Nanobody variants against a glutaredoxin domain-containing protein

Target sequence: MIEVFTSKYCAPCKILKKFLSELNIKYIEVNIDSPDGMERFMKLKTNAIPVMRFRNGKLFIGCPRKKEELIKVLRENGEKVSL

Starting nanobody, numbered sequentially: QVQLQESGGGLVQAGGSLRLSCAASGQVGGNINMGWFRQAPGKEREFVALILWDDDETYYADSVQGRFTISRDNAETTVYLQMNSLKPEDTAVYYCAALAPTNNSGKVHVLYWGQGTQVTVSS

Co-folded model of the target and the binder:
């Protein structure tokens, strides 16, 4: 399942979650406002959120500008998107 | 960009107290979550405490819960860590961190780091 690293007051994080939900993409939210979420985030060796971690272990940093871009990113990283 | 400057570290005996400060400057509009991390020699950097910009909601690592208090002065964009009942195990470099939006990006928030301040707790 895709992991999505977020924070409560992160506007691009809210937009990414909305895009994923509208596309019916299941994901695990990793909230970096918690101790456990922050520790997992620090292991990624990146300083930016949101981050998608795909099942193949690759990362995508940031929120795509629109849903069509998100679909492309998901497919390029081995994730299935049912329209 | 955000710059962070820590102060208040030092040497203290076990059971003692210290107060760390971290001043944020640069592009520090509202909506900055701030926190403290620490790194002991030979260990990975670990989370200590976090304060959220809205309602000043706070979170703590289990190892410091009840002994450390994070607080913030929003007028000066400064965060504090009051450390009480210090133990030798608290010896580490303490880093301030800030999670903030980038200018004109809209795509990310970035985690910025300070230079660190040494805290040494002797038994």

All structures are computed, and every effect on binding is a judgment from a model's assessment of the interface, not a measurement.

Variant 1. L52S/D54N/L111R comes out far behind the starting template in the prediction. In the template, binder Leu52 and Asp54 lie against target Tyr9, and binder Leu111 packs against target Asn47 and hydrogen-bonds to its backbone. The variant cannot be placed reliably, so no single mutation can be blamed.

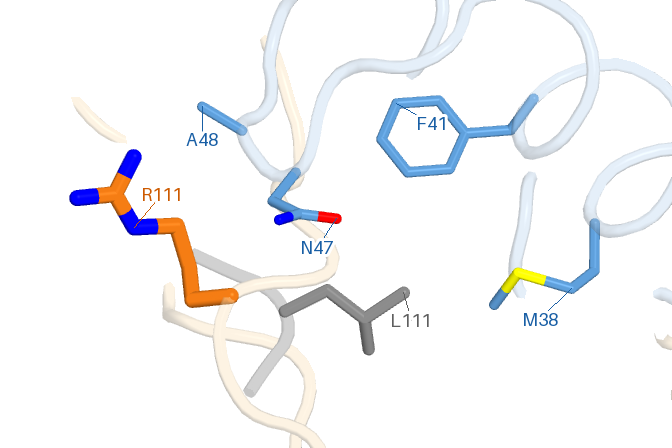
L111R laid onto the template's pose, with the old side chain gray, the new one orange, and target Met38, Phe41 and Asn47 blue. Each close-up shows one of several predicted models, with close polar atoms joined by dashes; the description keeps to bonds found in a majority of the models.

Variant 2. V108G/H109M/L111M is predicted to bind more tightly and becomes the template. In CDR3, Gly108 gives up valine's packing against target Ala48 and Ile49, while Met109 trades target Pro12 for Tyr9. Binder Met111 newly reaches target Met38 and Phe41. The methionines keep the backbone hydrogen bonds to target Ile49 and Asn47. Flexible nonpolar chains may fit this surface better, though the contributions are not separated.

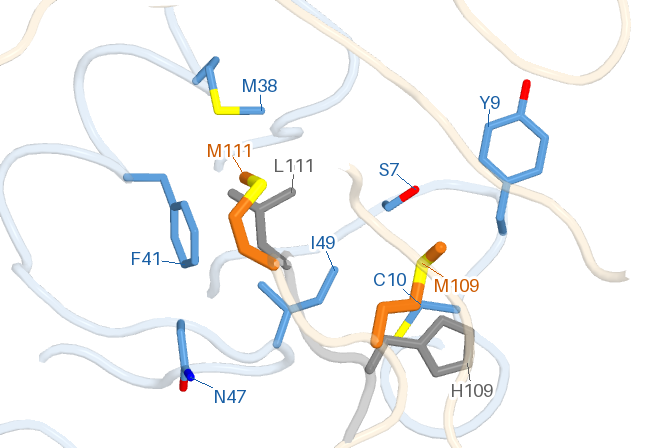
H109M and L111M with target Tyr9, Cys10, Met38, Phe41, Asn47 and Ile49.

Variant 3. D54W leaves predicted binding about level, and the template stays. In CDR2, Asp54 forms a salt bridge with target Lys8 and a hydrogen bond to Tyr9. Tryptophan instead rests against these residues and target Asp33, so added packing may offset the lost polar interactions.

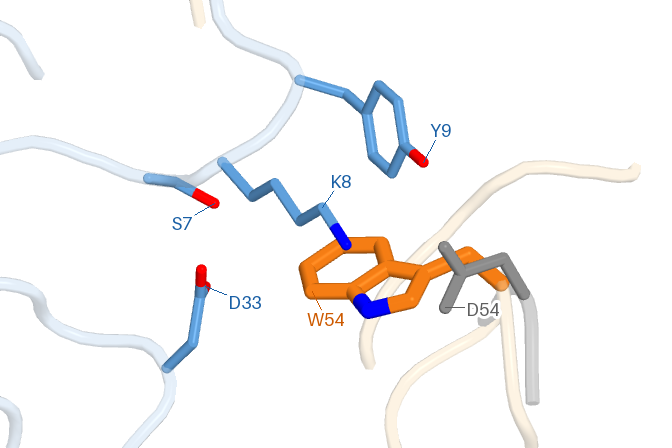
D54W beside target Lys8, Tyr9 and Asp33.

Variant 4. V110S is a poorer predicted binder. Either side chain only grazes target Asn47 and Ala48, so local contacts do not explain the result. Neighboring binder Met111 loses target Phe41, which suggests an indirect effect.

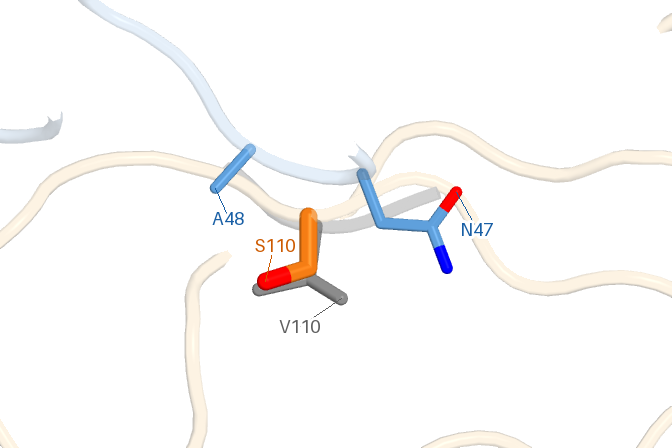
V110S near target Asn47 and Ala48.

Variant 5. D54S/M109G is predicted to bind far more weakly, with no dependable pose. Serine removes the charge that pairs with target Lys8, and glycine removes the side chain covering target Tyr9, Cys10 and Ile49. Either loss could contribute.

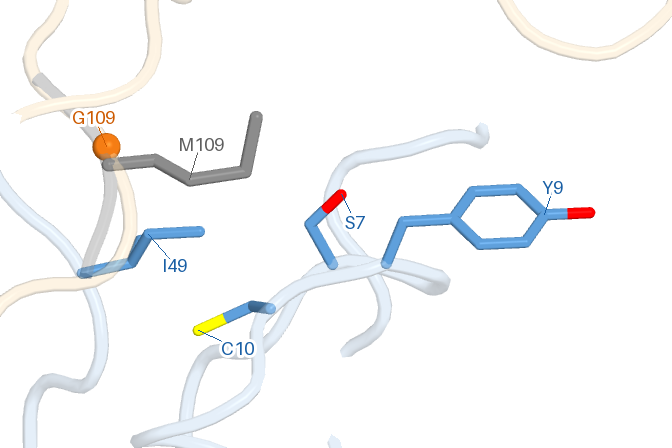
M109G with target Tyr9, Cys10 and Ile49.

Variant 6. L52V/D55E falls behind in the prediction. Binder Val52 retains target Asp33 and adds Tyr9, while position 55 has no lasting contact before or after. Binder Asp54 loses its hydrogen bond to target Tyr9, perhaps because CDR2 shifts.

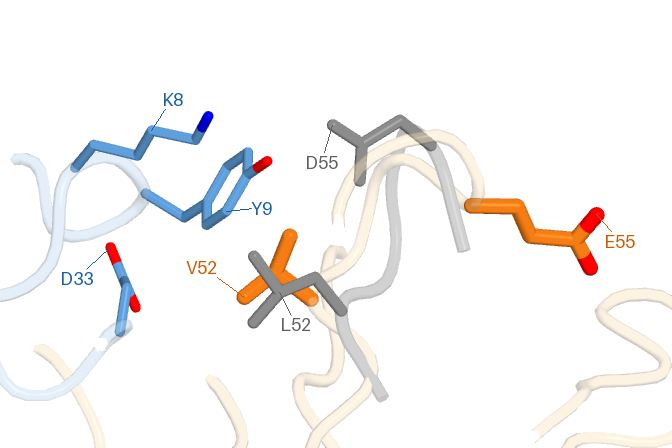
L52V and D55E near target Lys8, Tyr9 and Asp33.

Variant 7. L52I/L99R/G106Y is a much poorer predicted binder, and its placement is uncertain. In the template, Leu52 touches target Asp33, Leu99 meets target Ile32, and Gly106 shares a backbone hydrogen bond with target Cys63. Placing arginine's charge against nonpolar Ile32 is a plausible cost, but it is not tested alone.

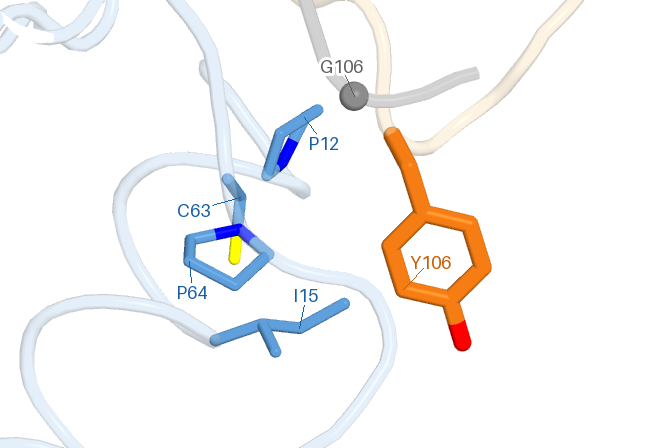
G106Y with target Pro12, Cys63 and Pro64.

Variant 8. With M111I, predicted binding weakens. Isoleucine keeps target Met38 and Phe41 and the backbone hydrogen bond to target Asn47, but no longer packs against Asn47. A chain that branches near the backbone may adapt less well here than methionine.

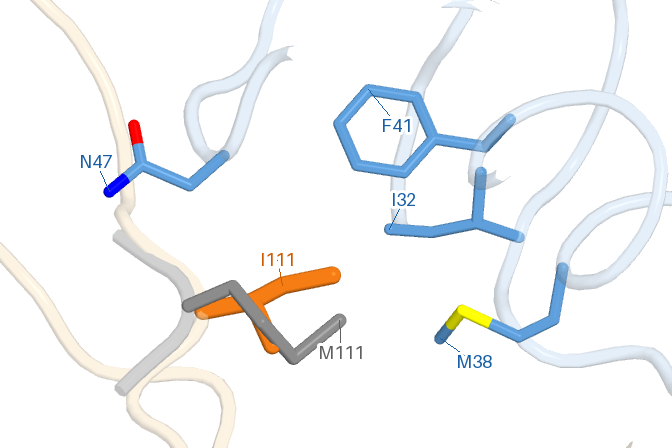
M111I among target Met38, Phe41 and Asn47.

Variant 9. K107I comes out ahead in the prediction and is carried forward. Lysine lies against target Ala48; isoleucine keeps that contact and reaches Ile61 on a target strand. Binder Gly108 also gains a backbone hydrogen bond to target Ile49. This nonpolar patch appears to suit a hydrophobic side chain better than a charged one.

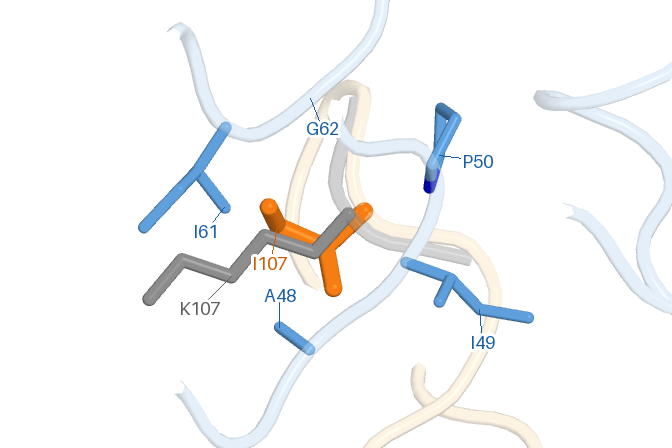
K107I with target Ala48, Ile49 and Ile61.

Variant 10. N31H/G108Y is predicted to bind much more weakly. Binder His31 touches target Tyr9 as asparagine does. Binder Tyr108 meets target Ala48 and Gly62 but loses glycine's backbone hydrogen bond to Ile49. The backbone bond to target Cys63 moves from binder Gly106 to Ile107, suggesting that the bulky ring displaces CDR3.

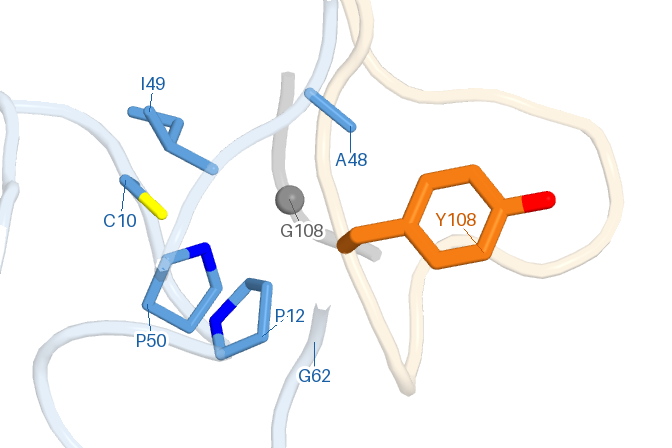
G108Y beside target Ala48, Ile49 and Gly62.

Variant 11. G108Y/M109Y/M111L lands far behind in the prediction. Binder Tyr108 again lacks the bond to target Ile49. Binder Tyr109 exchanges packing against target Tyr9 and Ile49 for Pro12, and Leu111 stops packing against target Phe41 and Asn47. Sharing G108Y with the previous variant makes that mutation a suspect without isolating it.

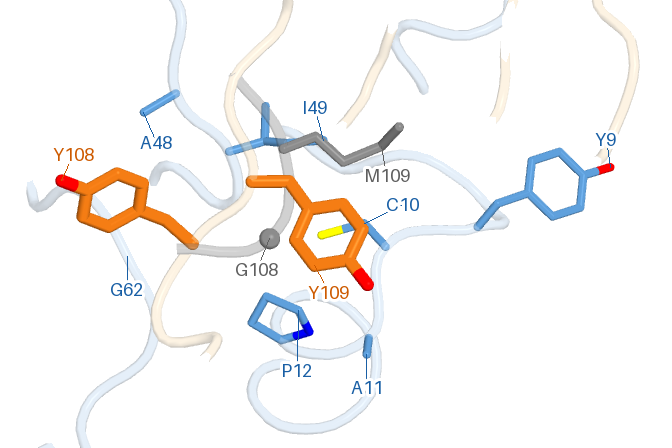
M109Y and G108Y with target Cys10, Pro12, Ala48, Ile49 and Gly62.

Variant 12. L52I/L99V makes a far poorer predicted binder. Binder Ile52 still touches target Asp33, and Val99 still touches target Ile32. Elsewhere, binder Asn33 loses target Tyr9 and binder Val110 gains target Asn47. Leucine's shape may matter, but these modest shifts do not explain so large a drop.

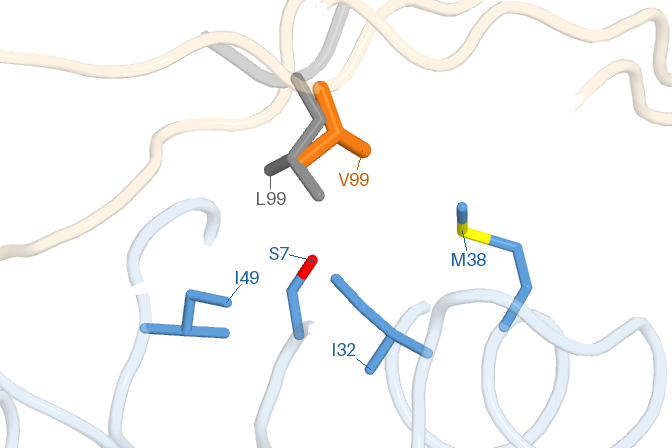
L99V near target Ile32, Met38 and Ile49.

Variant 13. For L52F/L99F, predicted binding is far weaker and no reliable pose emerges. The template's leucines sit against target Asp33 and Ile32, respectively. Phenylalanine is also nonpolar, but its rigid ring may be too large at one or both sites.

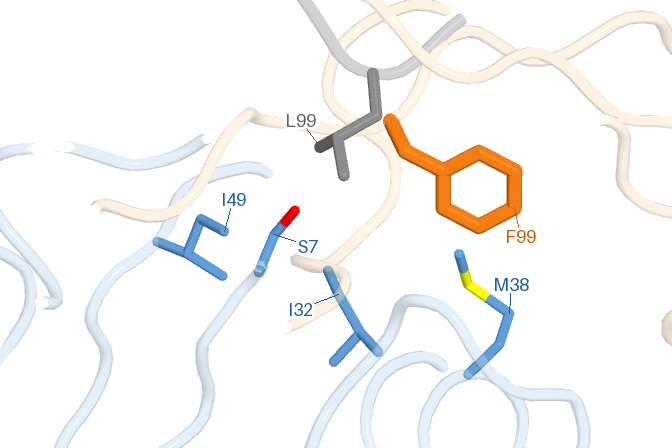
L99F laid onto the template's pose, with target Ile32, Met38 and Ile49.

Variant 14. L50A/L52F comes out behind in the prediction. Binder Ala50 loses leucine's contact with target Asp33, while Phe52 keeps Asp33 and adds target Tyr9. In CDR1, Asn31 loses target Tyr9 and Asn33 loses its hydrogen bond to target Asp33. The ring's extra contact apparently does not make up for these losses.

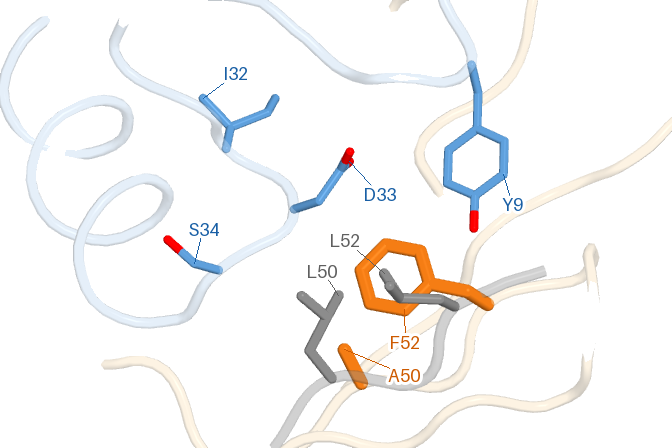
L52F and L50A beside target Tyr9 and Asp33.

Variant 15. N33L/G106T is a better predicted binder and becomes the template. Binder Leu33 keeps target Tyr9 and replaces the hydrogen bond to target Asp33 with packing. Binder Thr106 preserves the backbone bond to target Cys63 and now also nestles against Cys63 and Arg65. Framework Phe47 gains target Met38, though binder Ile107 loses target Ala48. Broader packing may explain the gain, which could come from either mutation or both.

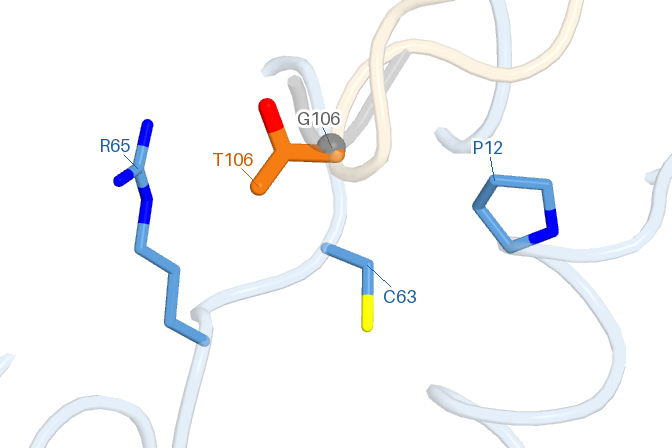
G106T with target Pro12, Cys63 and Arg65.

Variant 16. P101F/N104G is predicted to bind far more weakly. Binder Phe101 reaches target Pro12, whereas proline makes no steady contact, and Gly104 loses asparagine's faint touch there. Binder Thr106 lets go of target Cys63, whose backbone bond passes to Ile107, and binder Leu99 moves from target Ile32 to Ile49. Removing a proline and adding a glycine may loosen CDR3.

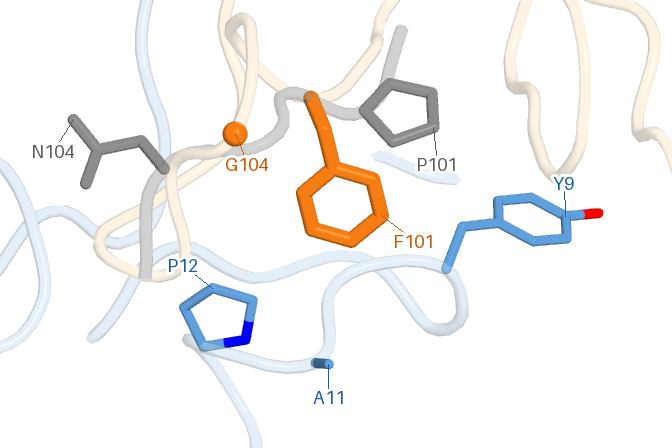
P101F and N104G near target Tyr9, Ala11 and Pro12.

Variant 17. L52R/D54S/M111I comes out far behind in the prediction. Binder Arg52 keeps target Tyr9 but loses Lys8 and Asp33. Binder Ser54 forfeits the salt bridge to target Lys8 and the hydrogen bond to Tyr9, and Ile111 loses target Met38. M111I is unfavorable alone, and a more positive CDR2 beside Lys8 may add to the cost.

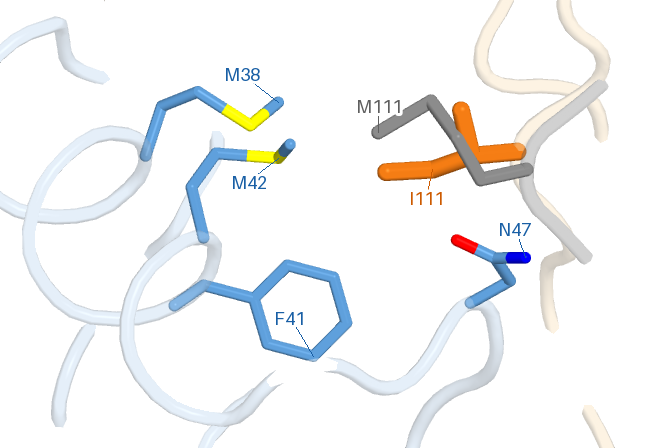
M111I with target Met38, Phe41, Met42 and Asn47.

The best design overall is variant 15, which carries N33L/G106T/K107I/V108G/H109M/L111M and is predicted to bind far more tightly than the start, with a confidently modelled interface.

Final sequence: QVQLQESGGGLVQAGGSLRLSCAASGQVGGNILMGWFRQAPGKEREFVALILWDDDETYYADSVQGRFTISRDNAETTVYLQMNSLKPEDTAVYYCAALAPTNNSTIGMVMYWGQGTQVTVSS

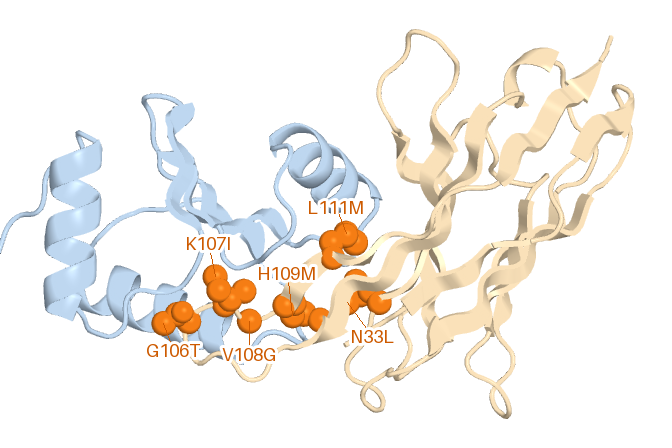
The final complex, with the target pale blue, the binder pale orange, and side chains that differ from the start as orange spheres.

The predictions favor a CDR3 that pairs its backbone with the target's loops: Thr106 with Cys63, Gly108 and Met109 with Ile49, and Met111 with Asn47. Single mutations support hydrophobic isoleucine over lysine at binder position 107, valine over serine at 110, and flexible methionine over isoleucine at 111. Support for nonpolar Leu33 and Met109, compact Thr106 and tiny Gly108 comes only from combined changes.

Around this loop, the favored design keeps leucines at 50 and 52 against target Asp33 and at 99 against target Ile32. Binder Asp54 pairs with target Lys8, although tryptophan does about as well. Framework Phe37, Phe47 and Trp113, never varied, cover the target helix bearing Met38 and Met42.

The predictions disfavor variants with tyrosine at binder position 108, arginine at 99 or 111, glycine at 109, replacements for those leucines, or the joint loss of Pro101 and Asn104, though each of these warnings rests on mutations made in combination.